Mutating an antibody Fv against an ImmA/IrrE family metallo-endopeptidase

The antibody covered a surface of helices, loops and a short stretch of strand on an ImmA/IrrE family metallo-endopeptidase from Weissella. This surface carried many acidic side chains, interspersed with basic and hydrophobic ones. All structures and binding outcomes here were predicted by computer, not measured.

Target sequence, possibly one domain of the protein: MNETLIVGGTPYEVIEVEVIDNDPMIWGQTVYEKHQLLIKQGLDDVRKRQTIIHELLHAIFFESGYAEHEEEMVNRLGITLSAIKLVKENDTPETGMSDSELISFGF

Starting Fv: VH: EVQLVESGGGLMRPGGSLKLSCAASGFTFSRSRMSWVRQTPEKRLEWVAYISRSGGSTYYADTEKGRFTISRDNAKNTLYLQLSSLKIEDTAMYYCVREAGFISGAYYWGQGTSVTVSS VL: DIKMTQSPSSMYASLGERVTFTCKASQDIYEGLSWFQQRPGKSPKTLIYRADYLVDGVPSRFSGSGSGQDYSLTISSLEYEDMGVYFCLQGFSRPYTFGGGTKLELK

Predicted structure:
Amino acid sequence: MNETLIVGGTPYEVIEVEVIDNDPMIWGQTVYEKHQLLIKQGLDDVRKRQTIIHELLHAIFFESGYAEHEEEMVNRLGITLSAIKLVKENDTPETGMSDSELISFGF
Amino acid sequence: EVQLVESGGGLMRPGGSLKLSCAASGFTFSRSRMSWVRQTPEKRLEWVAYISRSGGSTYYADTEKGRFTISRDNAKNTLYLQLSSLKIEDTAMYYCVREAGFISGAYYWGQGTSVTVSS
Amino acid sequence: DIKMTQSPSSMYASLGERVTFTCKASQDIYEGLSWFQQRPGKSPKTLIYRADYLVDGVPSRFSGSGSGQDYSLTISSLEYEDMGVYFCLQGFSRPYTFGGGTKLELK
């Protein structure tokens, strides 16, 4: 099943594949010239979401004019982005953070 | 199959220079981040240098900064490490390392090339 | 720099024994942890990537576990060919850093 992400007005197709670049240890790849985010089949939902966000960030940097960008930075931003929560007013639980809302990227 | 074959090691005197090469095959070299890792005679592993897919970004361990230069030729599928101002402490087995996708953290190791620096 | 503390530094074990090596990071590395085996006279070989994924062709007696700062490699039933040195590596943040290794010797 393929989904589309619009990145700066450019549609990127999210494509699940059995293997990327003949290497089962590759979980994701951004193919800029084809506007594709390749995602390895069989990842659990958490790792799939992390991988999609990581590859999406590559596309975001590229479409923003940063063809050169650091993998470490992409990984760290991806971790932070994956954990973003929308906290509404009066959401102040005494023992922990409310789970009233997390931003979902629809992956 | 991923193959990484290092060459160019040898016996050197302190202050000398040497250029190591790594011939790569079995994967799309231009899409891979590449590194050099060395193993000291005490068997400690030390990360030496990293180079981005295009060669536009490089990073060096602090102890080698200014003395070593990592480079790549994507048309020839070859990674390089220029060693300059060699010290006895640079004696090690030098490995070419391919990183297969950063998020997964997978690494492929070459066979190594030996560099010995002695008076 | 992220410090990787590997324990024990050496271990004697008998054939068929269950052995476990540990690796502790000085900060969260988000499962960016790999395990390598180095047999005498050979280059390192990746066994485990992303903390708990087994490389194809590595025997199923090897397993990885852990999260956050604490990681383990387990050999469920030791075989003679498992002798050598085992290293962990964090690939989360540059400079990438190795543990000091665990030398596994036959008792």

The prefixes H: and L: mark heavy- and light-chain residues, numbered sequentially along each chain, and residues without a prefix belong to the target. Each mutant was made from the baseline, the best design up to that point.

The model suggested that H:E99R, in CDR-H3, enhanced recognition of the target. Neither side chain made a steady contact, so direct interactions did not explain the gain, although a positive charge may have suited the acidic surface. This mutant became the baseline.

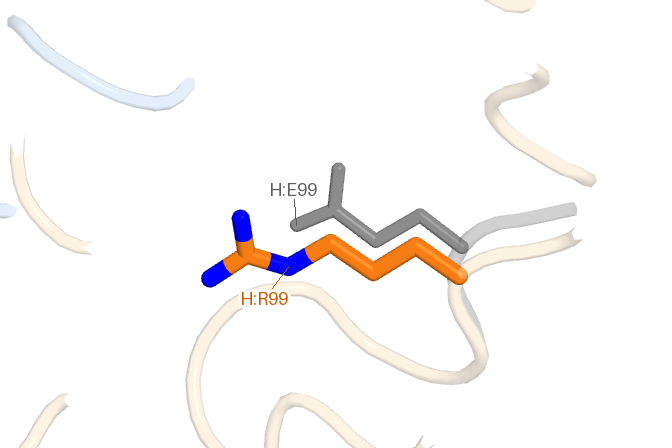
H:E99R, with no target residue near enough to draw; close-ups show old side chains in gray, new ones in orange and the target in blue. Only one of the repeated predictions is pictured each time, with dashes for its possible hydrogen bonds; the text follows the consensus of the predictions, so the two can differ.

The mutant carrying L:Y49K and L:S93Y was predicted to be a far weaker binder. Framework L:Lys49 still lay against Met25 and Trp27 and added a backbone hydrogen bond, while L:Tyr93 in CDR-L3 replaced a hydrogen bond to Arg76 with packing. H:Ile103 lost Trp27 and H:Ser104 lost its bond to the Met25 backbone, suggesting that CDR-H3 had been disturbed.

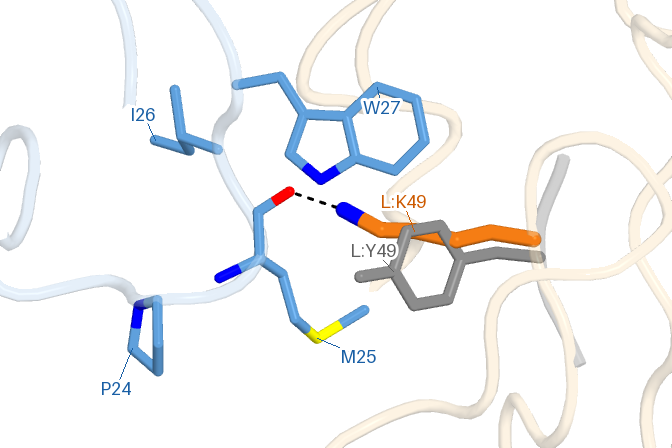
L:Y49K beside Pro24, Met25, Ile26 and Trp27.

The computed effect of H:R53Y with H:G101D was favorable. In CDR-H2, H:Tyr53 only brushed Tyr32 and Ala67, where arginine had held no steady contact. In CDR-H3, glycine had grazed Ile26, whereas H:Asp101 packed against it and hydrogen-bonded to the Trp27 backbone. This anchoring plausibly outweighed repulsion from nearby Glu55, though neither mutation was tested alone. Both entered the baseline.

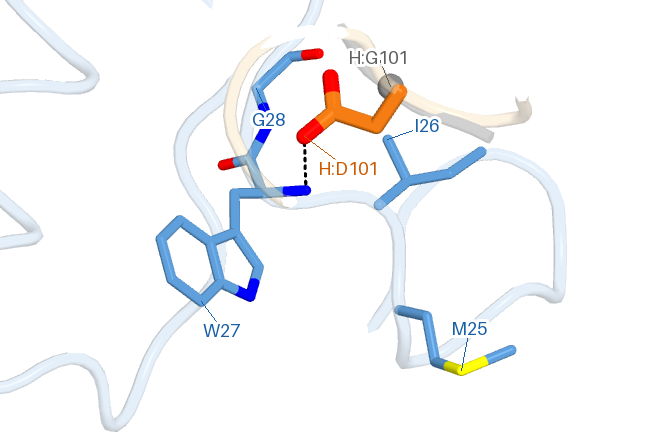
H:G101D with Met25, Ile26, Trp27 and Gly28.

With H:S57Y, predicted binding stayed about where it was. This CDR-H2 position exchanged a hydrogen bond to Glu70 for ring packing along Glu68, His69 and Glu70, apparently an even trade. The baseline kept serine.

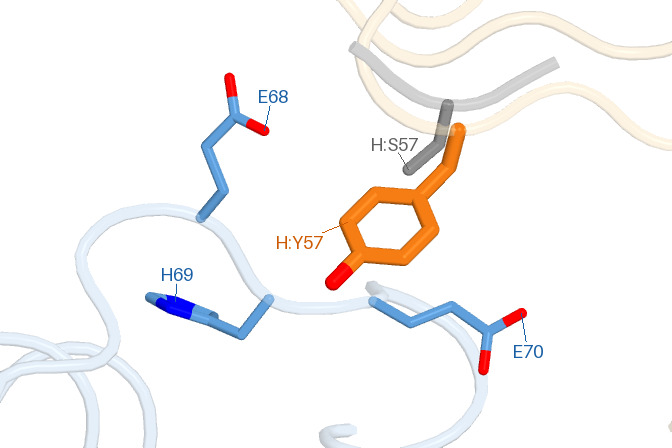
H:S57Y beside Glu68, His69 and Glu70.

For H:I103S with L:R94L, the expected effect on affinity was detrimental. H:Ile103 had nestled among Trp27, Gln50, Thr51 and His54, but serine retained only Trp27. In CDR-L3, L:Leu94 still touched Glu72 but could not reproduce arginine's salt bridges to Glu70 and Glu72. Either loss could have contributed.

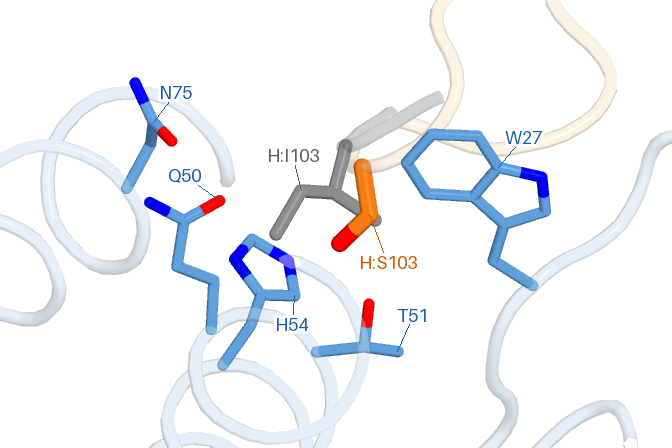
H:I103S among Trp27, Gln50, Thr51, His54 and Asn75.

The model indicated that H:I103S alone greatly hindered recognition. Here serine hydrogen-bonded to Glu55, and its backbone paired with Trp27 and Gly28, while H:Asp101 left Ile26. Polar bonds apparently could not replace isoleucine's hydrophobic bulk. The contacts did not explain why the preceding double mutant suffered less.

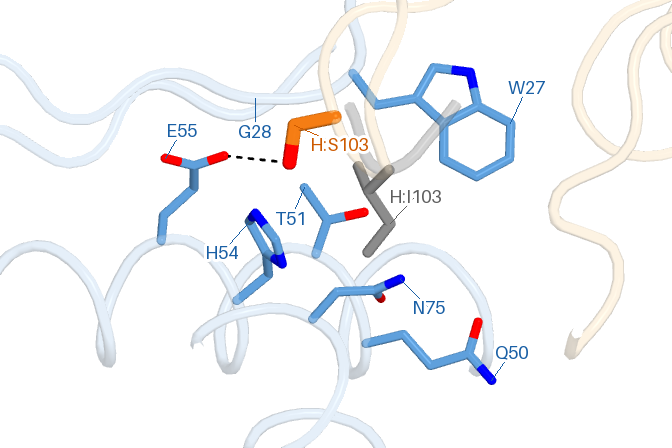
H:I103S with Trp27, Gly28, Gln50, Thr51, His54, Glu55 and Asn75.

Combining H:S104M and H:A106W gave a far weaker predicted binder. In the baseline, H:Ser104 bonded to the Met25 backbone and touched Trp27, while H:Ala106 rested on Met25. The mutant could not be placed reliably on the target, so its contacts were unknown. The larger side chains may have overcrowded this part of CDR-H3.

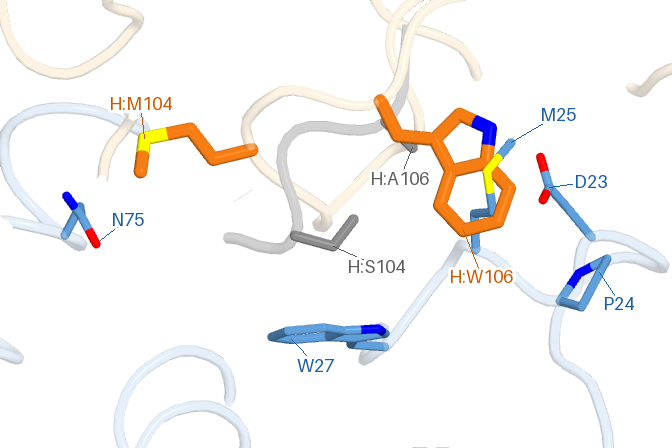
H:S104M and H:A106W laid onto the baseline pose, near Asp23, Pro24, Met25, Trp27 and Asn75.

The modelled effect of L:Y49I with L:R50E was strongly detrimental. L:Ile49 preserved contact with Met25 and Trp27. In CDR-L2, L:Glu50 removed a like-charge pairing with Arg47 but gave up arginine's hydrogen bond to Gln50. The salt bridge from L:Glu31 to Arg47 also disappeared as L:Asp52 formed one, so the charge reversal may have rearranged a useful network.

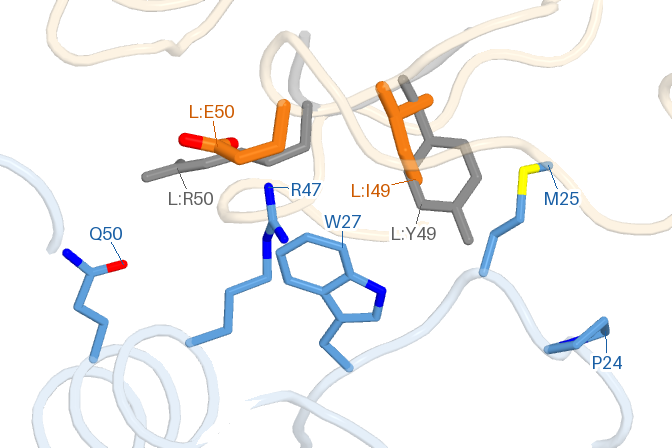
L:R50E and L:Y49I with Pro24, Met25, Trp27, Arg47 and Gln50.

With H:Y53D and H:S104Q, predicted binding became much worse. H:Asp53 lost tyrosine's faint contacts. H:Gln104 still touched Trp27 but no longer bonded to the Met25 backbone, and neighboring H:Ile103 slipped off Trp27. Glutamine was possibly too long, although the added negative charge could also have mattered.

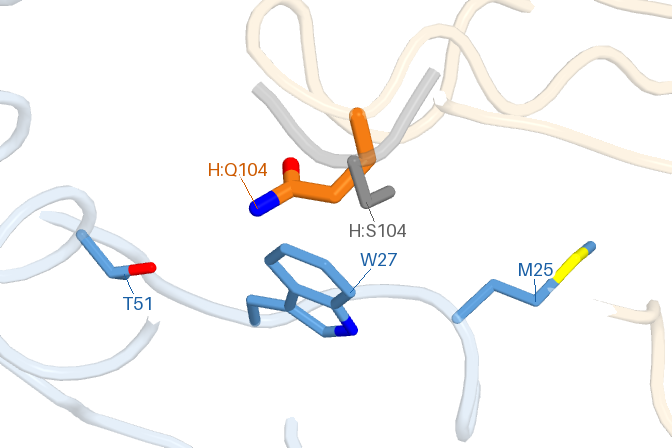
H:S104Q near Met25, Trp27 and Thr51.

For H:Y108N with L:Y49T, the expected effect on affinity was severely detrimental. H:Tyr108 had hydrogen-bonded to Asp23 and packed against it and Met25, but asparagine scarcely reached either. L:Thr49 lost Met25 and only skimmed Trp27. Shortening both tyrosines probably left this hydrophobic patch poorly covered.

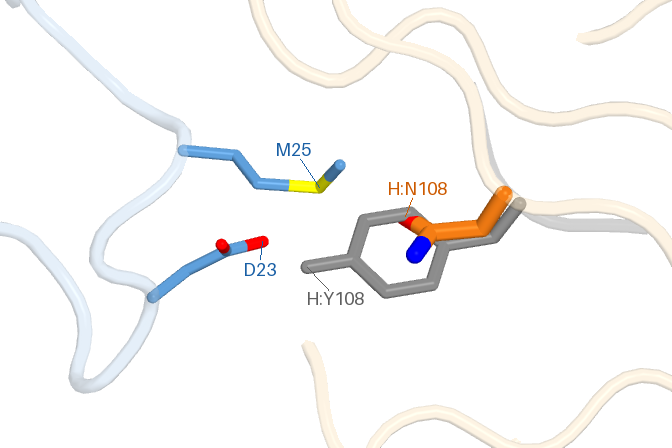
H:Y108N beside Asp23 and Met25.

The model suggested that L:R50D with L:F92Q greatly impaired recognition. L:Asp50 formed a salt bridge with Arg47 but lost Trp27 and Gln50, and L:Glu31 lost its own bridge. In CDR-L3, glutamine made only glancing contacts where phenylalanine had packed against Arg76 and Ile79. Matching charges apparently did not repay the lost packing.

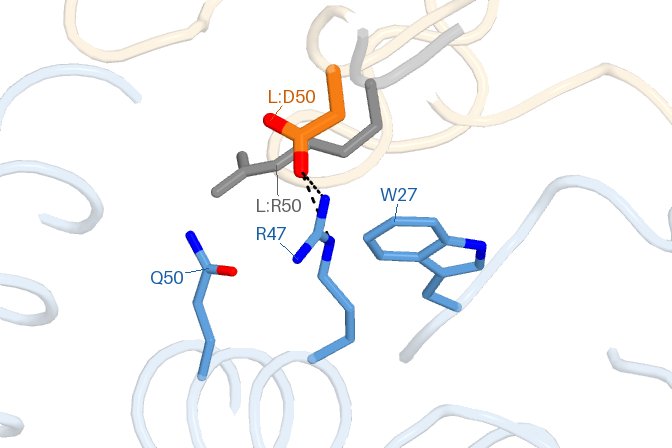
L:R50D with Trp27, Arg47 and Gln50.

The H:D101E mutant was predicted to be a far weaker binder. Like aspartate, glutamate packed against Ile26, bonded to the Trp27 backbone and lay near Glu55, so the contacts offered no explanation. The extra methylene may have strained a tight fit.

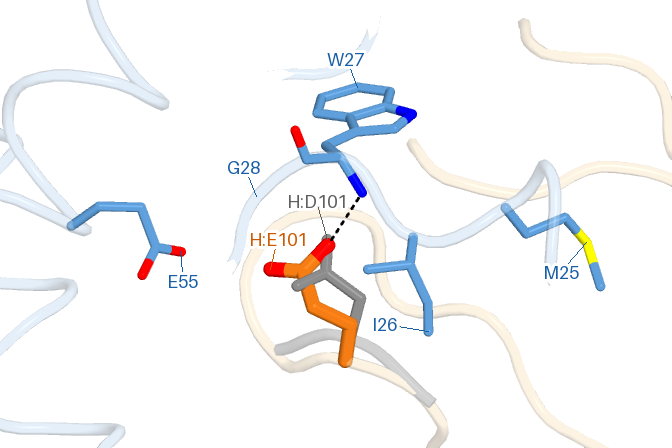
H:D101E among Met25, Ile26, Trp27, Gly28 and Glu55.

The computed effect of H:T28F with L:S93N was unfavorable. In CDR-H1, H:Phe28 replaced threonine's hydrogen bond to Asp21 with packing and a backbone bond. L:Asn93 kept serine's hydrogen bond to Arg76 but lost that to Glu72. CDR-H3 also gained contacts while losing Ile26, leaving the cause uncertain.

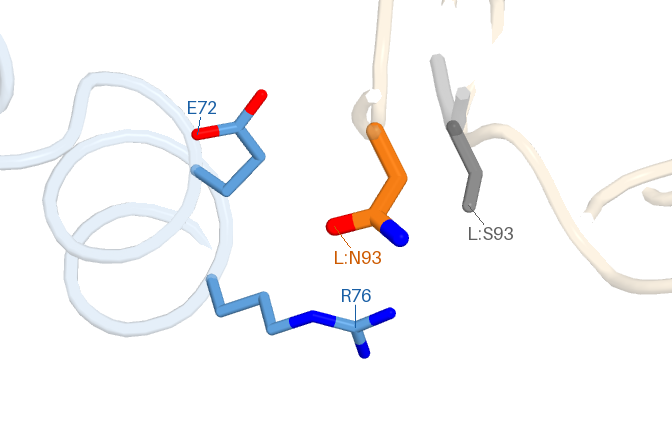
L:S93N beside Glu72 and Arg76.

With H:I103S and L:Y30D, predicted binding fell sharply. H:Ser103 again traded isoleucine's packing for polar bonds, while L:Asp30 in CDR-L1 touched Ile79 as tyrosine had. Since H:I103S alone caused a large loss, little could be concluded about L:Y30D.

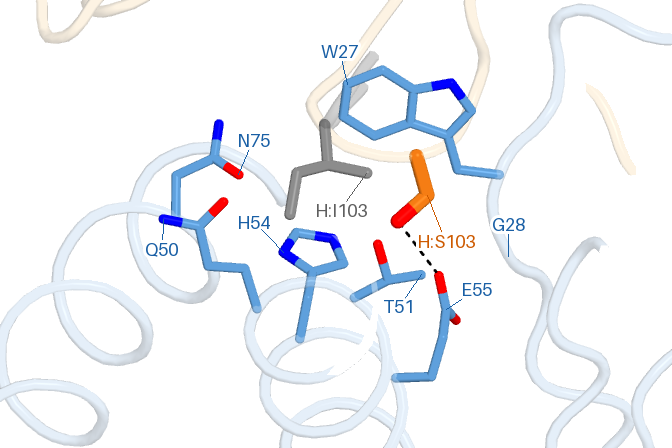
H:I103S amid Trp27, Gly28, Gln50, Thr51, His54, Glu55 and Asn75.

For H:Y59L with H:Y108F, the expected effect on affinity was detrimental. Neither residue at H:59, in CDR-H2, steadily touched the target. H:Phe108 preserved packing against Asp23 and Met25 but lacked the hydroxyl that bonded to Asp23, a likely though unproven cause.

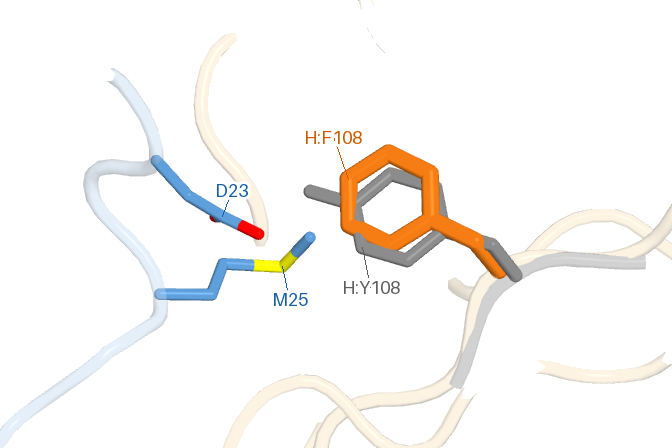
H:Y108F against Asp23 and Met25.

The model suggested that H:R33E with H:S104T enhanced recognition. In CDR-H1, H:Glu33 gave up arginine's salt bridge to Glu71 and hardly touched it. H:Thr104 preserved serine's bond to the Met25 backbone and its contact with Trp27. Its added methyl group may have improved the fit, but the contacts did not account for the gain or assign it to either mutation. This mutant became the baseline.

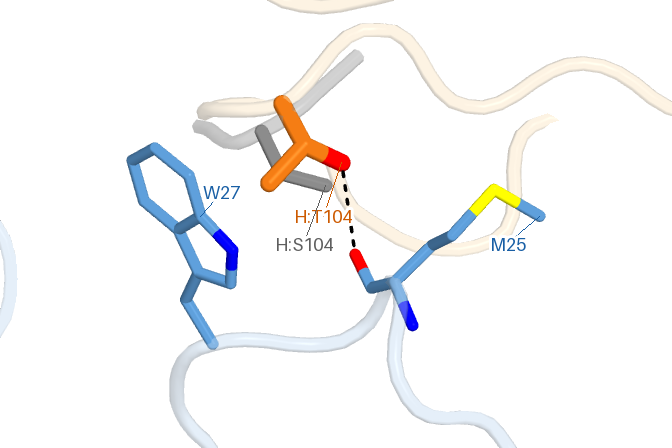
H:S104T beside Met25 and Trp27.

That mutant was the best overall. It carried H:R33E, H:R53Y, H:E99R, H:G101D and H:S104T, had a confidently modelled interface, and was predicted to bind far better than the starting Fv.

Final Fv: VH: EVQLVESGGGLMRPGGSLKLSCAASGFTFSRSEMSWVRQTPEKRLEWVAYISYSGGSTYYADTEKGRFTISRDNAKNTLYLQLSSLKIEDTAMYYCVRRADFITGAYYWGQGTSVTVSS VL: DIKMTQSPSSMYASLGERVTFTCKASQDIYEGLSWFQQRPGKSPKTLIYRADYLVDGVPSRFSGSGSGQDYSLTISSLEYEDMGVYFCLQGFSRPYTFGGGTKLELK

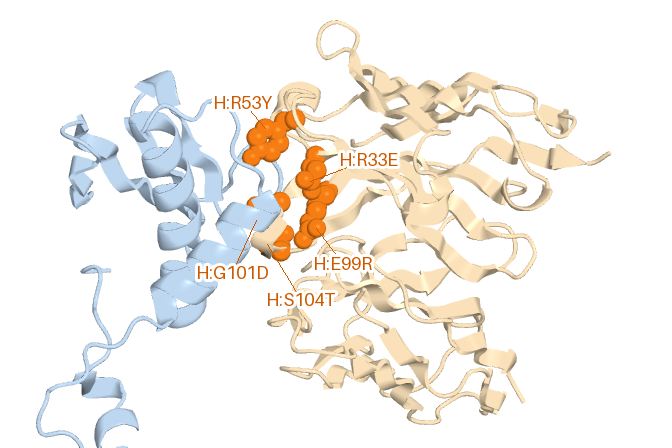
The final complex, with the target in pale blue, the binder in pale orange and the mutated side chains as orange spheres.

The predictions favored a close fit around the target's Met25, Ile26 and Trp27. The firmest preferences, seen in single mutants, were hydrophobic isoleucine over serine at H:103, aspartate over glutamate at H:101, and arginine over glutamate at H:99. Paired mutations pointed more tentatively to a small hydroxyl side chain at H:104, a small residue at H:106, and tyrosines at H:108 and L:49. On the helical part of the site, they supported keeping L:Phe92 against Arg76 and Ile79 and L:Ser93 bonded to Arg76, while L:Arg94 paired with Glu70 and Glu72. The model disfavored mutants with long side chains at H:104, shortened aromatics around Met25, or an acid in place of L:Arg50, even when that acid formed a salt bridge.